# A nanobody against a bacterial methylated-DNA--[protein]-cysteine S-methyltransferase

The starting design is a nanobody that lies against helices and neighboring loops of its target, the bacterial DNA repair protein methylated-DNA--[protein]-cysteine S-methyltransferase. It uses all three CDRs and part of its framework.

Target sequence: MKNTPKTNFQSTVYAVVSSIPKGCVATYGQVAALAGRPGAARAVGTCMSSNKDTKTVPCHRVVASNGTLAGYAYGEGLSTKKKLLQKEGVSFKLNGTTVDLAVSQWKPKGR

Starting nanobody: QVQLQESGGGLVQAGGSLRLSCAASGNISSLGFTGWYRQAPGKEREFVAAINSDGNAIYADSVKGRFTISRDNAKNTVYLQMNSLKPEDTAVYYCASGFPKYWGQGTQVTVSS

Predicted starting complex, target first:
């Protein structure tokens, strides 16, 4: 086998992230909680860096709890992530580098 | 709040096919992904497949190429077409939604050799 199989948590995280609408973001902690492991934000970050299919799993839509972009494994890193989010209509604060979570954070039903 | 009802399970010989259905009592397109997990005796519940509201699907590596998940928004129903079934696929299959917050009661799939 050329690839290590995805874990159950990793697969659930990818399914959660795939559900984030265009124009919205979720925080790493939000994704962890939705995937059934509140407090596992760092593990979600690892799943995002391991993602090989950004079309199906839009990891650029996952941001830090304060709205900063934190990291991105593709292109020019954070500048690419910012461009993708701007293209999708995500709102940034006046500093131009921090997502305005009050406006753009995903609010899935069933809280 | 949301109730999920699985159907379509049963006994099938290896190499055969089954189609599972998950009918929801509430609007599942706003609940993030809807999908399937399975649990064999003595094992932890494992992810099988999920589909989001845009129709994009995620599969466990063990079922990729053999199982297909789909949805019918008009019927508020998600399907799992299971082809080329193996004895290792024997499990109780659970429909899940809401990341997953909501679970069905499960349907037994038994694949005999």
């Amino acid at each position: 086998m050329k690839n290590t199989p995805k874990t159950n948590f990793q697969s659930t995280v990818y399914a959660v992230v795939s559900s984030i609408p265009k124009g919205c973001v979720a925080t790493y902690g939000q994704v962890a909680a939705l995937a059934g492991r509140p407090g596992a934000a760092r593990a979600v970050g690892t799943c995002m860096s391991s993602n090989k299919d950004t079309k199906t799993v839009p990891c650029h839509r996952v941001v830090a709890s304060n709205g900063t972009l934190a990291g991105y494994a593709y292109g020019e890193g954070l500048s690419t992530k910012k461009k993708l989010l701007q293209k999708e209509g995500v709102s940034f604060k006046l500093n131009g580098t921090t997502v305005d979570l009050a406006v753009s954070q995903w609010k899935p039903k069933g809280r | 709040q949301v109730q999920l009802q699985e159907s379509g399970g049963g006994l099938v010989q290896a190499g055969g096919s089954l189609r599972l259905s998950c009918a929801a009592s509430g609007n599942i397109s706003s609940l993030g992904f809807t999908g399937w997990y399975r649990q064999a005796p003595g094992k932890e519940r494992e992810f099988v497949a999920a589909i989001n509201s845009d129709g994009n699907a995620i599969y466990a590596d063990s079922v990729k190429g053999r199982f297909t998940i789909s949805r019918d928004n008009a019927k508020n129903t998600v399907y799992l077409q299971m082809n080329s079934l193996k004895p290792e696929d024997t499990a109780v299959y659970y429909c899940a939604s809401g990341f997953p917050k909501y679970w069905g009661q499960g349907t037994q799939v038994t694949v005999s050799s």

Residues are numbered sequentially along each chain, without an antibody numbering scheme. All structures and outcomes here are in silico predictions, with binding judged by a model's score for the interface.

At the center, binder F33 rests on target A15 and V16 and makes a backbone hydrogen bond to target S19. In CDR2, N52 lies against target S18 and S19 and hydrogen-bonds to the S18 backbone, while binder I58 covers target Y14. In the framework, Y37 hydrogen-bonds to target T12, the R45 and F47 backbones to target N8, and D61 forms a salt bridge with target K6. CDR3 places F99 among target V16, L34, W106 and P108, and CDR1 reaches target K109 through S30.

Every mutation is in the binder. Each mutant is built on and compared with the baseline, the best design so far.

## CDR1 and CDR2 along the target's first helix

G32H+I58R is computed to be highly unfavorable. In the baseline, G32 grazes target S19 and I58 lies on target Y14, whereas the mutant cannot be placed reliably. Histidine may crowd the loop, and arginine puts a charge in a hydrophobic contact, but their effects cannot be separated.

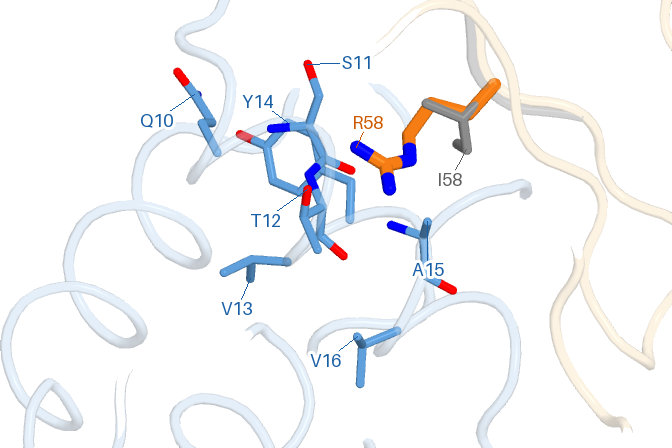
I58R is overlaid on the baseline pose near target S11, Y14 and A15, with the old side chain gray, the new one orange and target residues blue. In every panel, a dashed line is a polar contact in that particular model; some don't hold up in repeat predictions, and the text doesn't count them.

With S30E+D54E, predicted binding is stronger, and this mutant becomes the baseline. E30 lies against target K109, as serine did, and position 54 has no lasting contact before or after. Binder N52 loses its packing against target S19. A carboxylate beside a lysine is a plausible source of the gain, although neither mutation is tested alone.

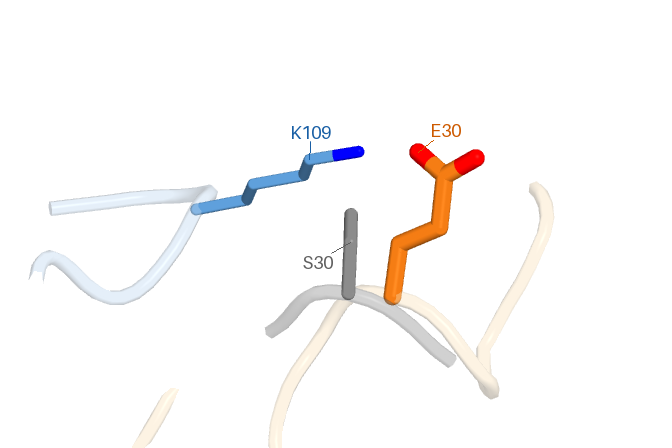
S30E is shown beside target K109.

F33Y+Y59I is far inferior by the score. F33 had covered target A15 and V16, and Y59 had brushed target K6; now no dependable pose emerges. Burying a hydroxyl against two nonpolar side chains could be costly, but the change at 59 may matter as much.

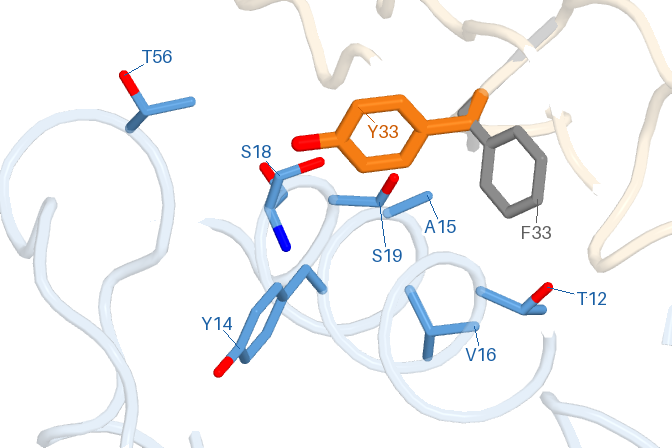
F33Y is overlaid on the baseline pose near target A15, V16 and S19.

For F33H+Y59N, the modelled interface deteriorates sharply. The same contacts are at stake, and again the binder has no convincing placement. Histidine is smaller and more polar than phenylalanine, so it probably suits target A15 and V16 less well, though Y59 is also replaced.

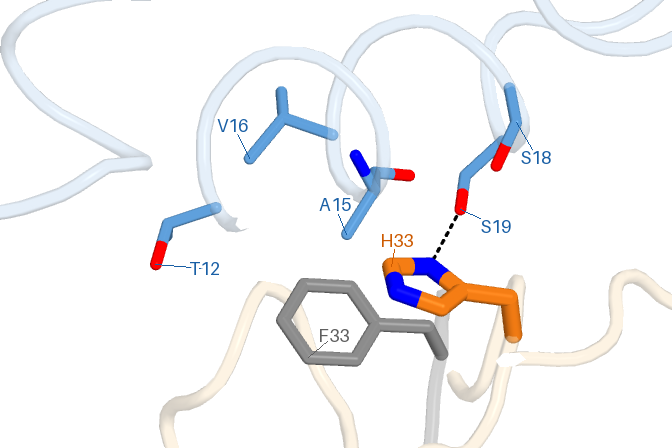
F33H is shown with target A15, V16 and S19.

G32P alone makes predicted binding much weaker. Where glycine only skimmed target S19, proline makes a backbone hydrogen bond to it and leans on target W106. These added contacts do not explain the loss. The loop may need the backbone freedom of glycine, which proline's ring removes.

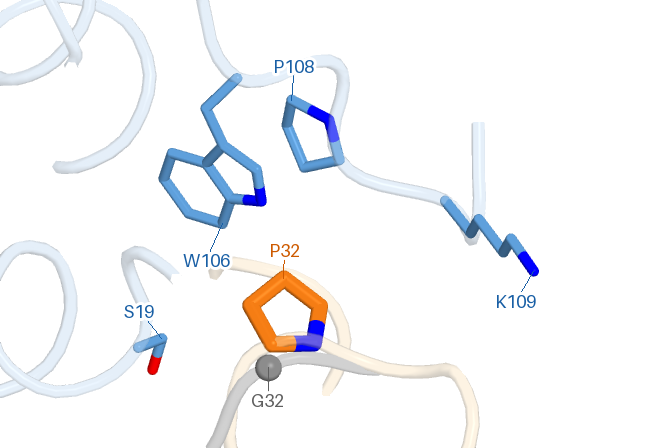
G32P is shown among target S19, W106, P108 and K109.

## The CDR loops and the target's C-terminal segment

G98K is computed to be strongly unfavorable. Glycine's faint contact with target R111 disappears, lysine finds no steady partner, and the binder shifts. Binder F99 leaves target L34, W106 and P108 and picks up target T12 and A35, while binder G32 gains a backbone hydrogen bond to target S19. A long side chain at 98 appears to dislodge its aromatic neighbor from a hydrophobic site.

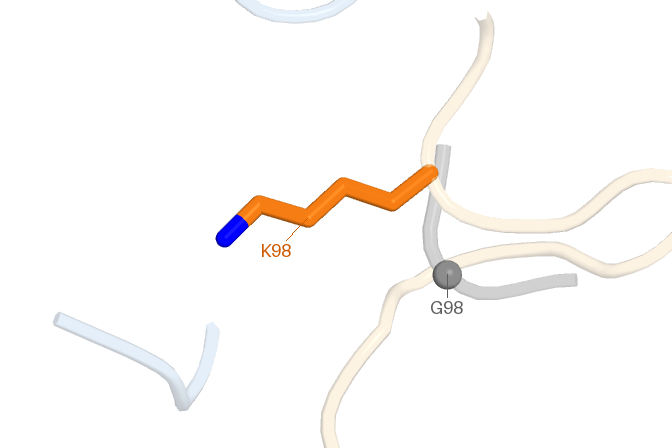
G98K is shown with no target residue near enough to draw.

G32Q+F33W gives much weaker predicted binding. The original residues sat by target S19, A15 and V16, and the mutant has no reliable pose. Both mutations add bulk close to the helix, so crowding is a reasonable inference, though either could be responsible.

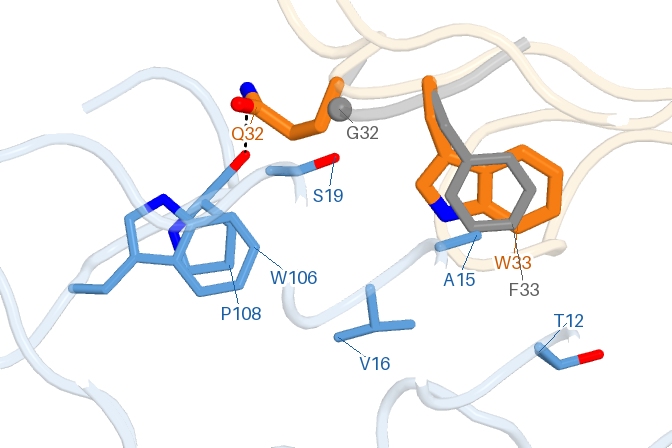
G32Q+F33W is shown with target A15, V16, S19 and W106.

Y59Q by itself is far inferior by the score. Tyrosine made only glancing contact with target K6, yet without it the binder's placement becomes uncertain. That contact hardly explains the result; the ring may support the nanobody's own structure. The earlier losses with F33Y and F33H therefore cannot be assigned to position 33 alone.

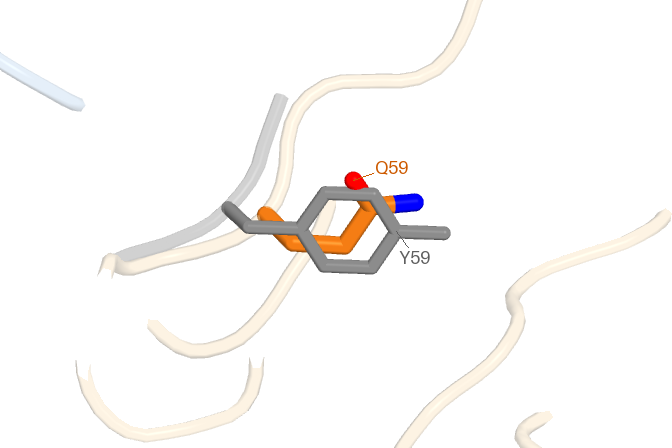
Y59Q is shown without target residues, as none lies close enough.

With L31Y+F99Y, the modelled interface improves, and both mutations enter the baseline. L31 scarcely reached target G110, whereas Y31 lies against both K109 and G110. Binder Y99 keeps the baseline's contacts with target L34, W106, P108 and R111 but gives up V16, and binder I58 gains target A15. A broad ring at 31 plausibly suits the lysine's aliphatic stem and the exposed glycine backbone, but the gain belongs to the pair.

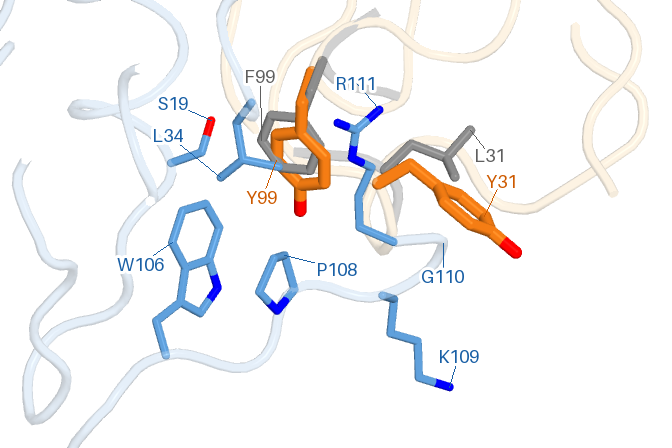
L31Y+F99Y is shown with target L34, W106, P108, K109 and G110.

I58M+Y59F is computed to be very unfavorable. Methionine retains isoleucine's contacts with target Y14, A15 and T56 and adds S18 and V57, while F59 loses the light touch on target K6. The wider packing does not account for the outcome. Ordering a flexible methionine, or losing the tyrosine hydroxyl, may carry the cost.

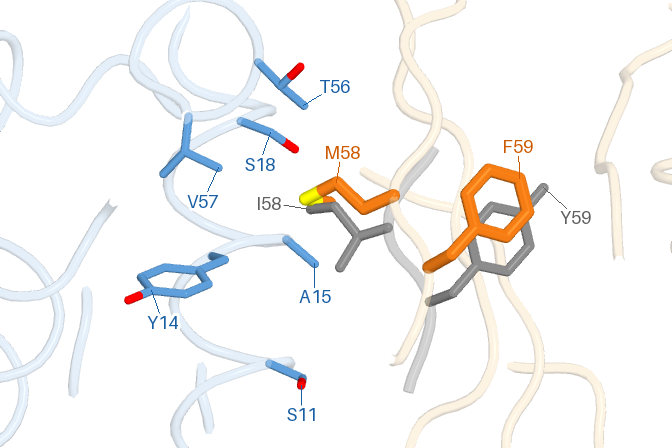
I58M+Y59F is shown near target Y14, A15, S18, T56 and V57.

Under Y31P+G98F, the modelled interface deteriorates greatly. Position 31 moves from target K109 and G110 to L34 and W106, and position 98 trades a marginal contact with target R111 for one with L34. Binder E30 loses the salt bridge it makes to target K109 in the baseline, F33 its hydrogen bond to target S19, and Y99 its contact with target W106. The pair seems to disturb CDR1 and CDR3 together.

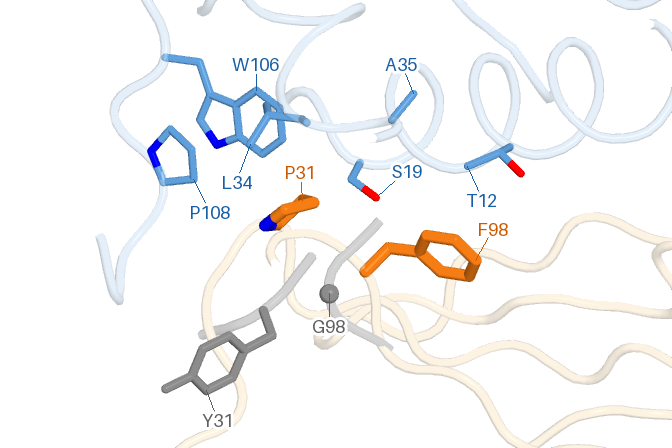
Y31P+G98F is shown near target L34, W106 and P108, with the baseline binder overlaid on the mutant's pose.

Predicted binding is far weaker for G32D+Y99F. G32 had been just touching target S19, with Y99 seated on target L34, W106, P108 and R111; the mutant yields no trustworthy pose. Since phenylalanine occupied that site in earlier baselines, suspicion falls mainly on the charged side chain at 32.

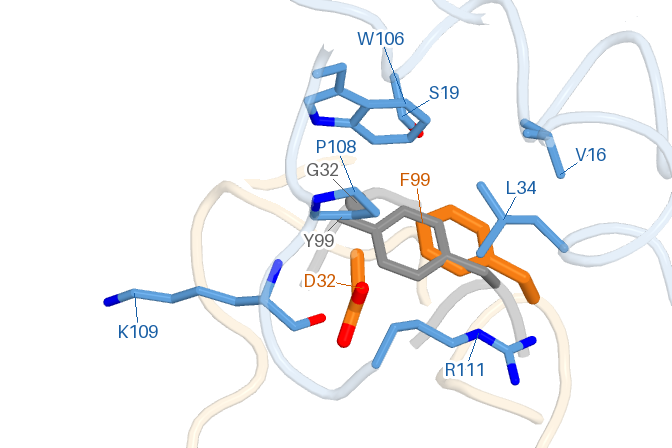
G32D+Y99F is shown with target S19, L34, W106 and P108.

## CDR3 and the flanking contacts

Y102I is inferior by the score. Tyrosine lightly touched target G110, and isoleucine makes no persistent contact. So small a contact change explains little, although a shorter, branched residue might support the base of CDR3 less well.

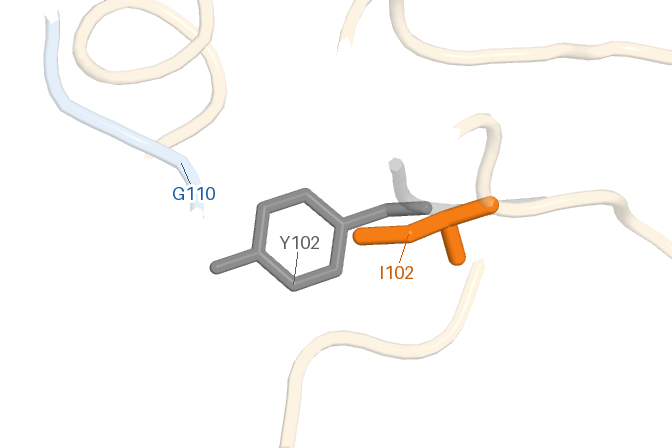
Y102I is shown beside target G110.

P100A makes predicted binding much weaker. Proline sat just within reach of target T12 and L34, and the alanine mutant cannot be positioned with confidence. Alanine offers less nonpolar surface and less backbone restraint, either of which could matter.

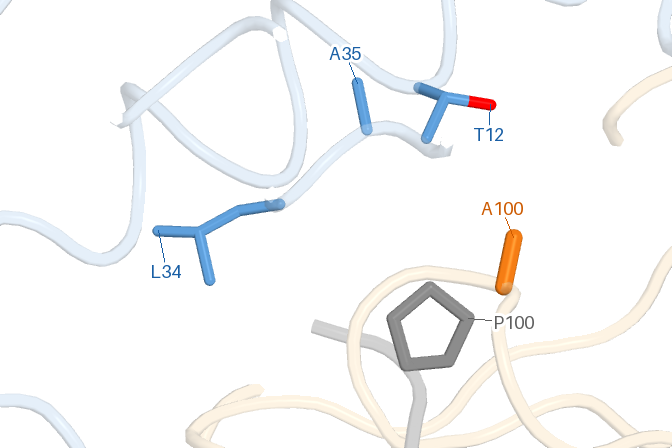
P100A is shown with target T12, L34 and A35.

Y31S+N52I is computed to be severely unfavorable. Y31 had covered target K109 and G110, and N52 had hydrogen-bonded to the backbone of target S18; no reliable pose remains. Serine lacks the ring's surface and isoleucine's side chain cannot hydrogen-bond, so both may contribute.

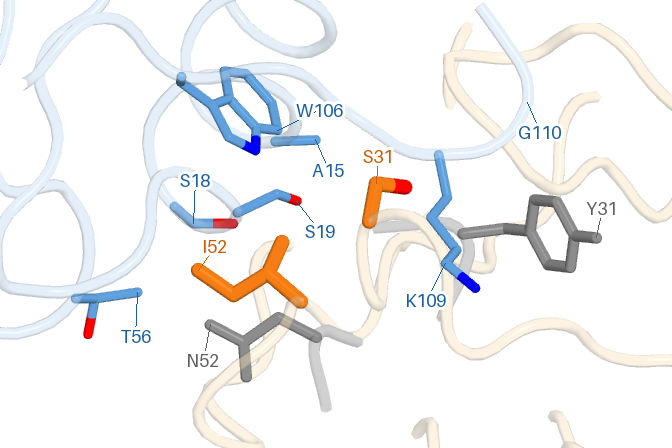
Y31S+N52I is overlaid on the baseline pose near target S18, K109 and G110.

P100L is superior by the score and joins the baseline. Proline's tenuous contacts with target T12 and L34 give way to definite packing of leucine against T12. Taken with the alanine result, this suggests that nonpolar reach matters more here than proline's rigidity.

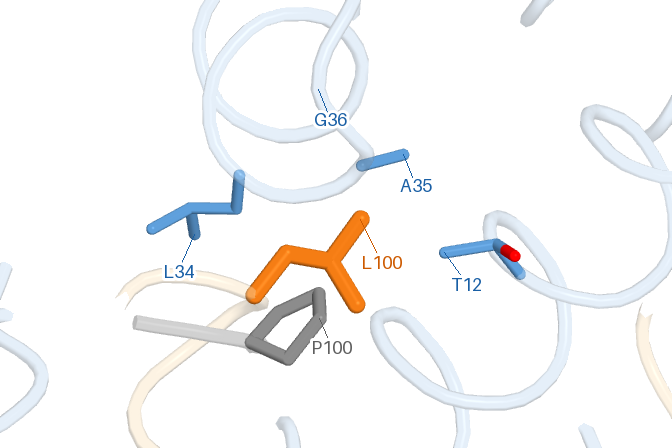
P100L is shown with target T12, L34, A35 and G36.

## The central helix contact and its neighbors

With F33V, the modelled interface deteriorates markedly. Valine still touches target A15 but loses V16 and the backbone hydrogen bond to S19. Binder I58 also parts from target A15, and L100 from target T12; a hydrogen bond gained between binder D61 and the target K6 backbone does not compensate. This single mutation suggests that the phenyl ring both spans the patch and helps seat its neighbors.

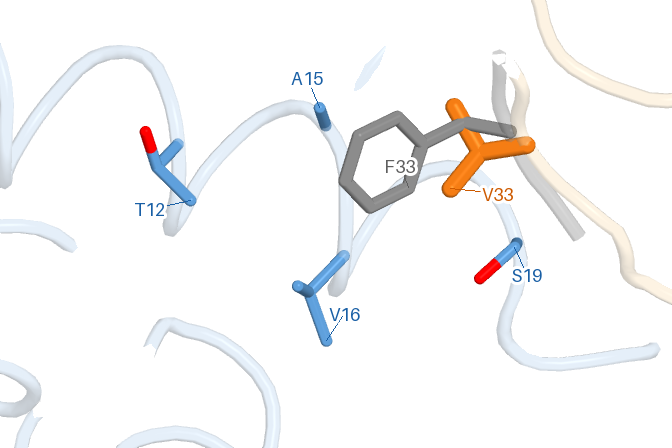
F33V is shown against target T12, A15, V16 and S19.

Y31R+G32N is greatly inferior by the score. Arginine keeps neither of tyrosine's contacts with target K109 and G110, perhaps because that segment is already positively charged. Position 32 exchanges its slight contact with target S19 for a hydrogen bond to the K109 backbone. Meanwhile, binder E30 slips from target K109 to G110, losing its salt bridge, and binder F33 loses target V16.

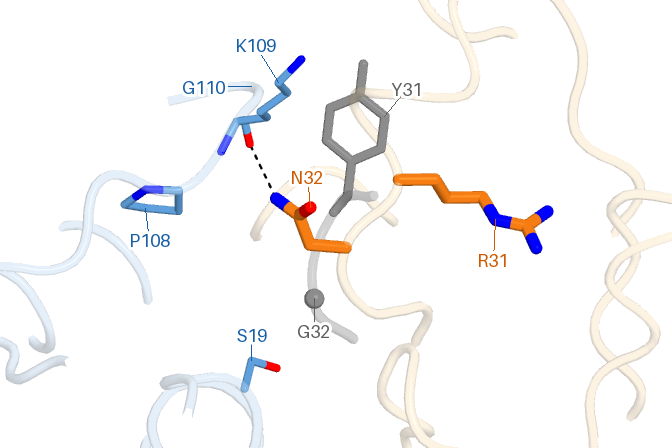
Y31R+G32N is shown with target S19, P108, K109 and G110.

For N52Y+G98R, predicted binding is far weaker. N52 had bonded to the target S18 backbone and G98 had grazed target R111, but the mutant has no credible placement. Tyrosine may be too long to replace the amide, and arginine adds bulk and charge where lysine alone was unfavorable.

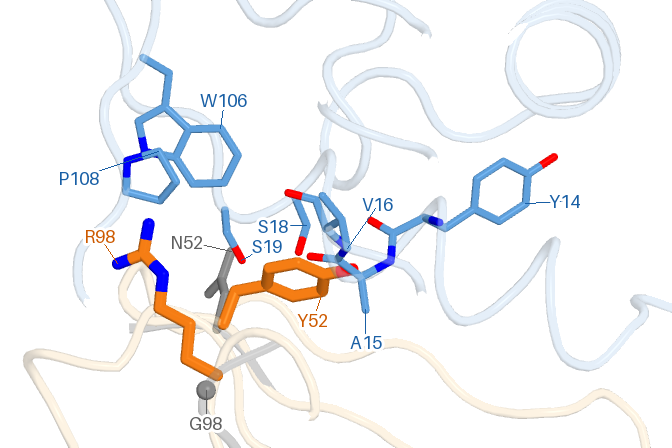
N52Y+G98R is overlaid on the baseline pose near target S18, S19, W106 and P108.

## The whole interface

The best design is S30E+L31Y+D54E+F99Y+P100L. Its predicted binding is much stronger than that of the start, and its interface is modelled with confidence.

Final nanobody: QVQLQESGGGLVQAGGSLRLSCAASGNISEYGFTGWYRQAPGKEREFVAAINSEGNAIYADSVKGRFTISRDNAKNTVYLQMNSLKPEDTAVYYCASGYLKYWGQGTQVTVSS

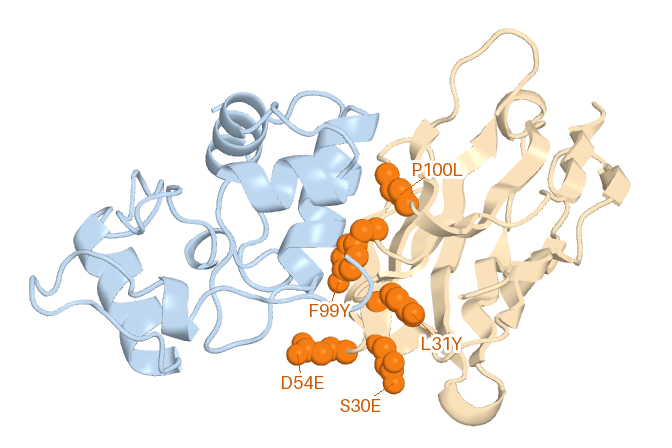
The final complex is shown with the target pale blue, the binder pale orange and side chains that differ from the start as orange spheres.

Along the target's first helix, the predictions favor nonpolar binder side chains: phenylalanine at 33 on target A15 and V16, isoleucine at 58 on target Y14 and A15, and leucine at 100 on target T12. Hydrogen bonds surround them, from binder N52 to the target S18 backbone, Y37 to target T12, and the R45 and F47 backbones to target N8.

Toward the target's C-terminus, they favor an aromatic residue at binder position 99 against target L34, W106 and P108, a tyrosine at 31 over target K109 and G110, and an acidic residue at 30 paired with target K109. Binder K101 adds a hydrogen bond to the target G110 backbone.

The predictions also favor keeping binder G32, G98, Y59 and Y102, although these hardly touch the target. They weigh against adding side chains at the two glycines, shrinking positions 33 or 100, and accepting a mutation merely because it makes more contacts.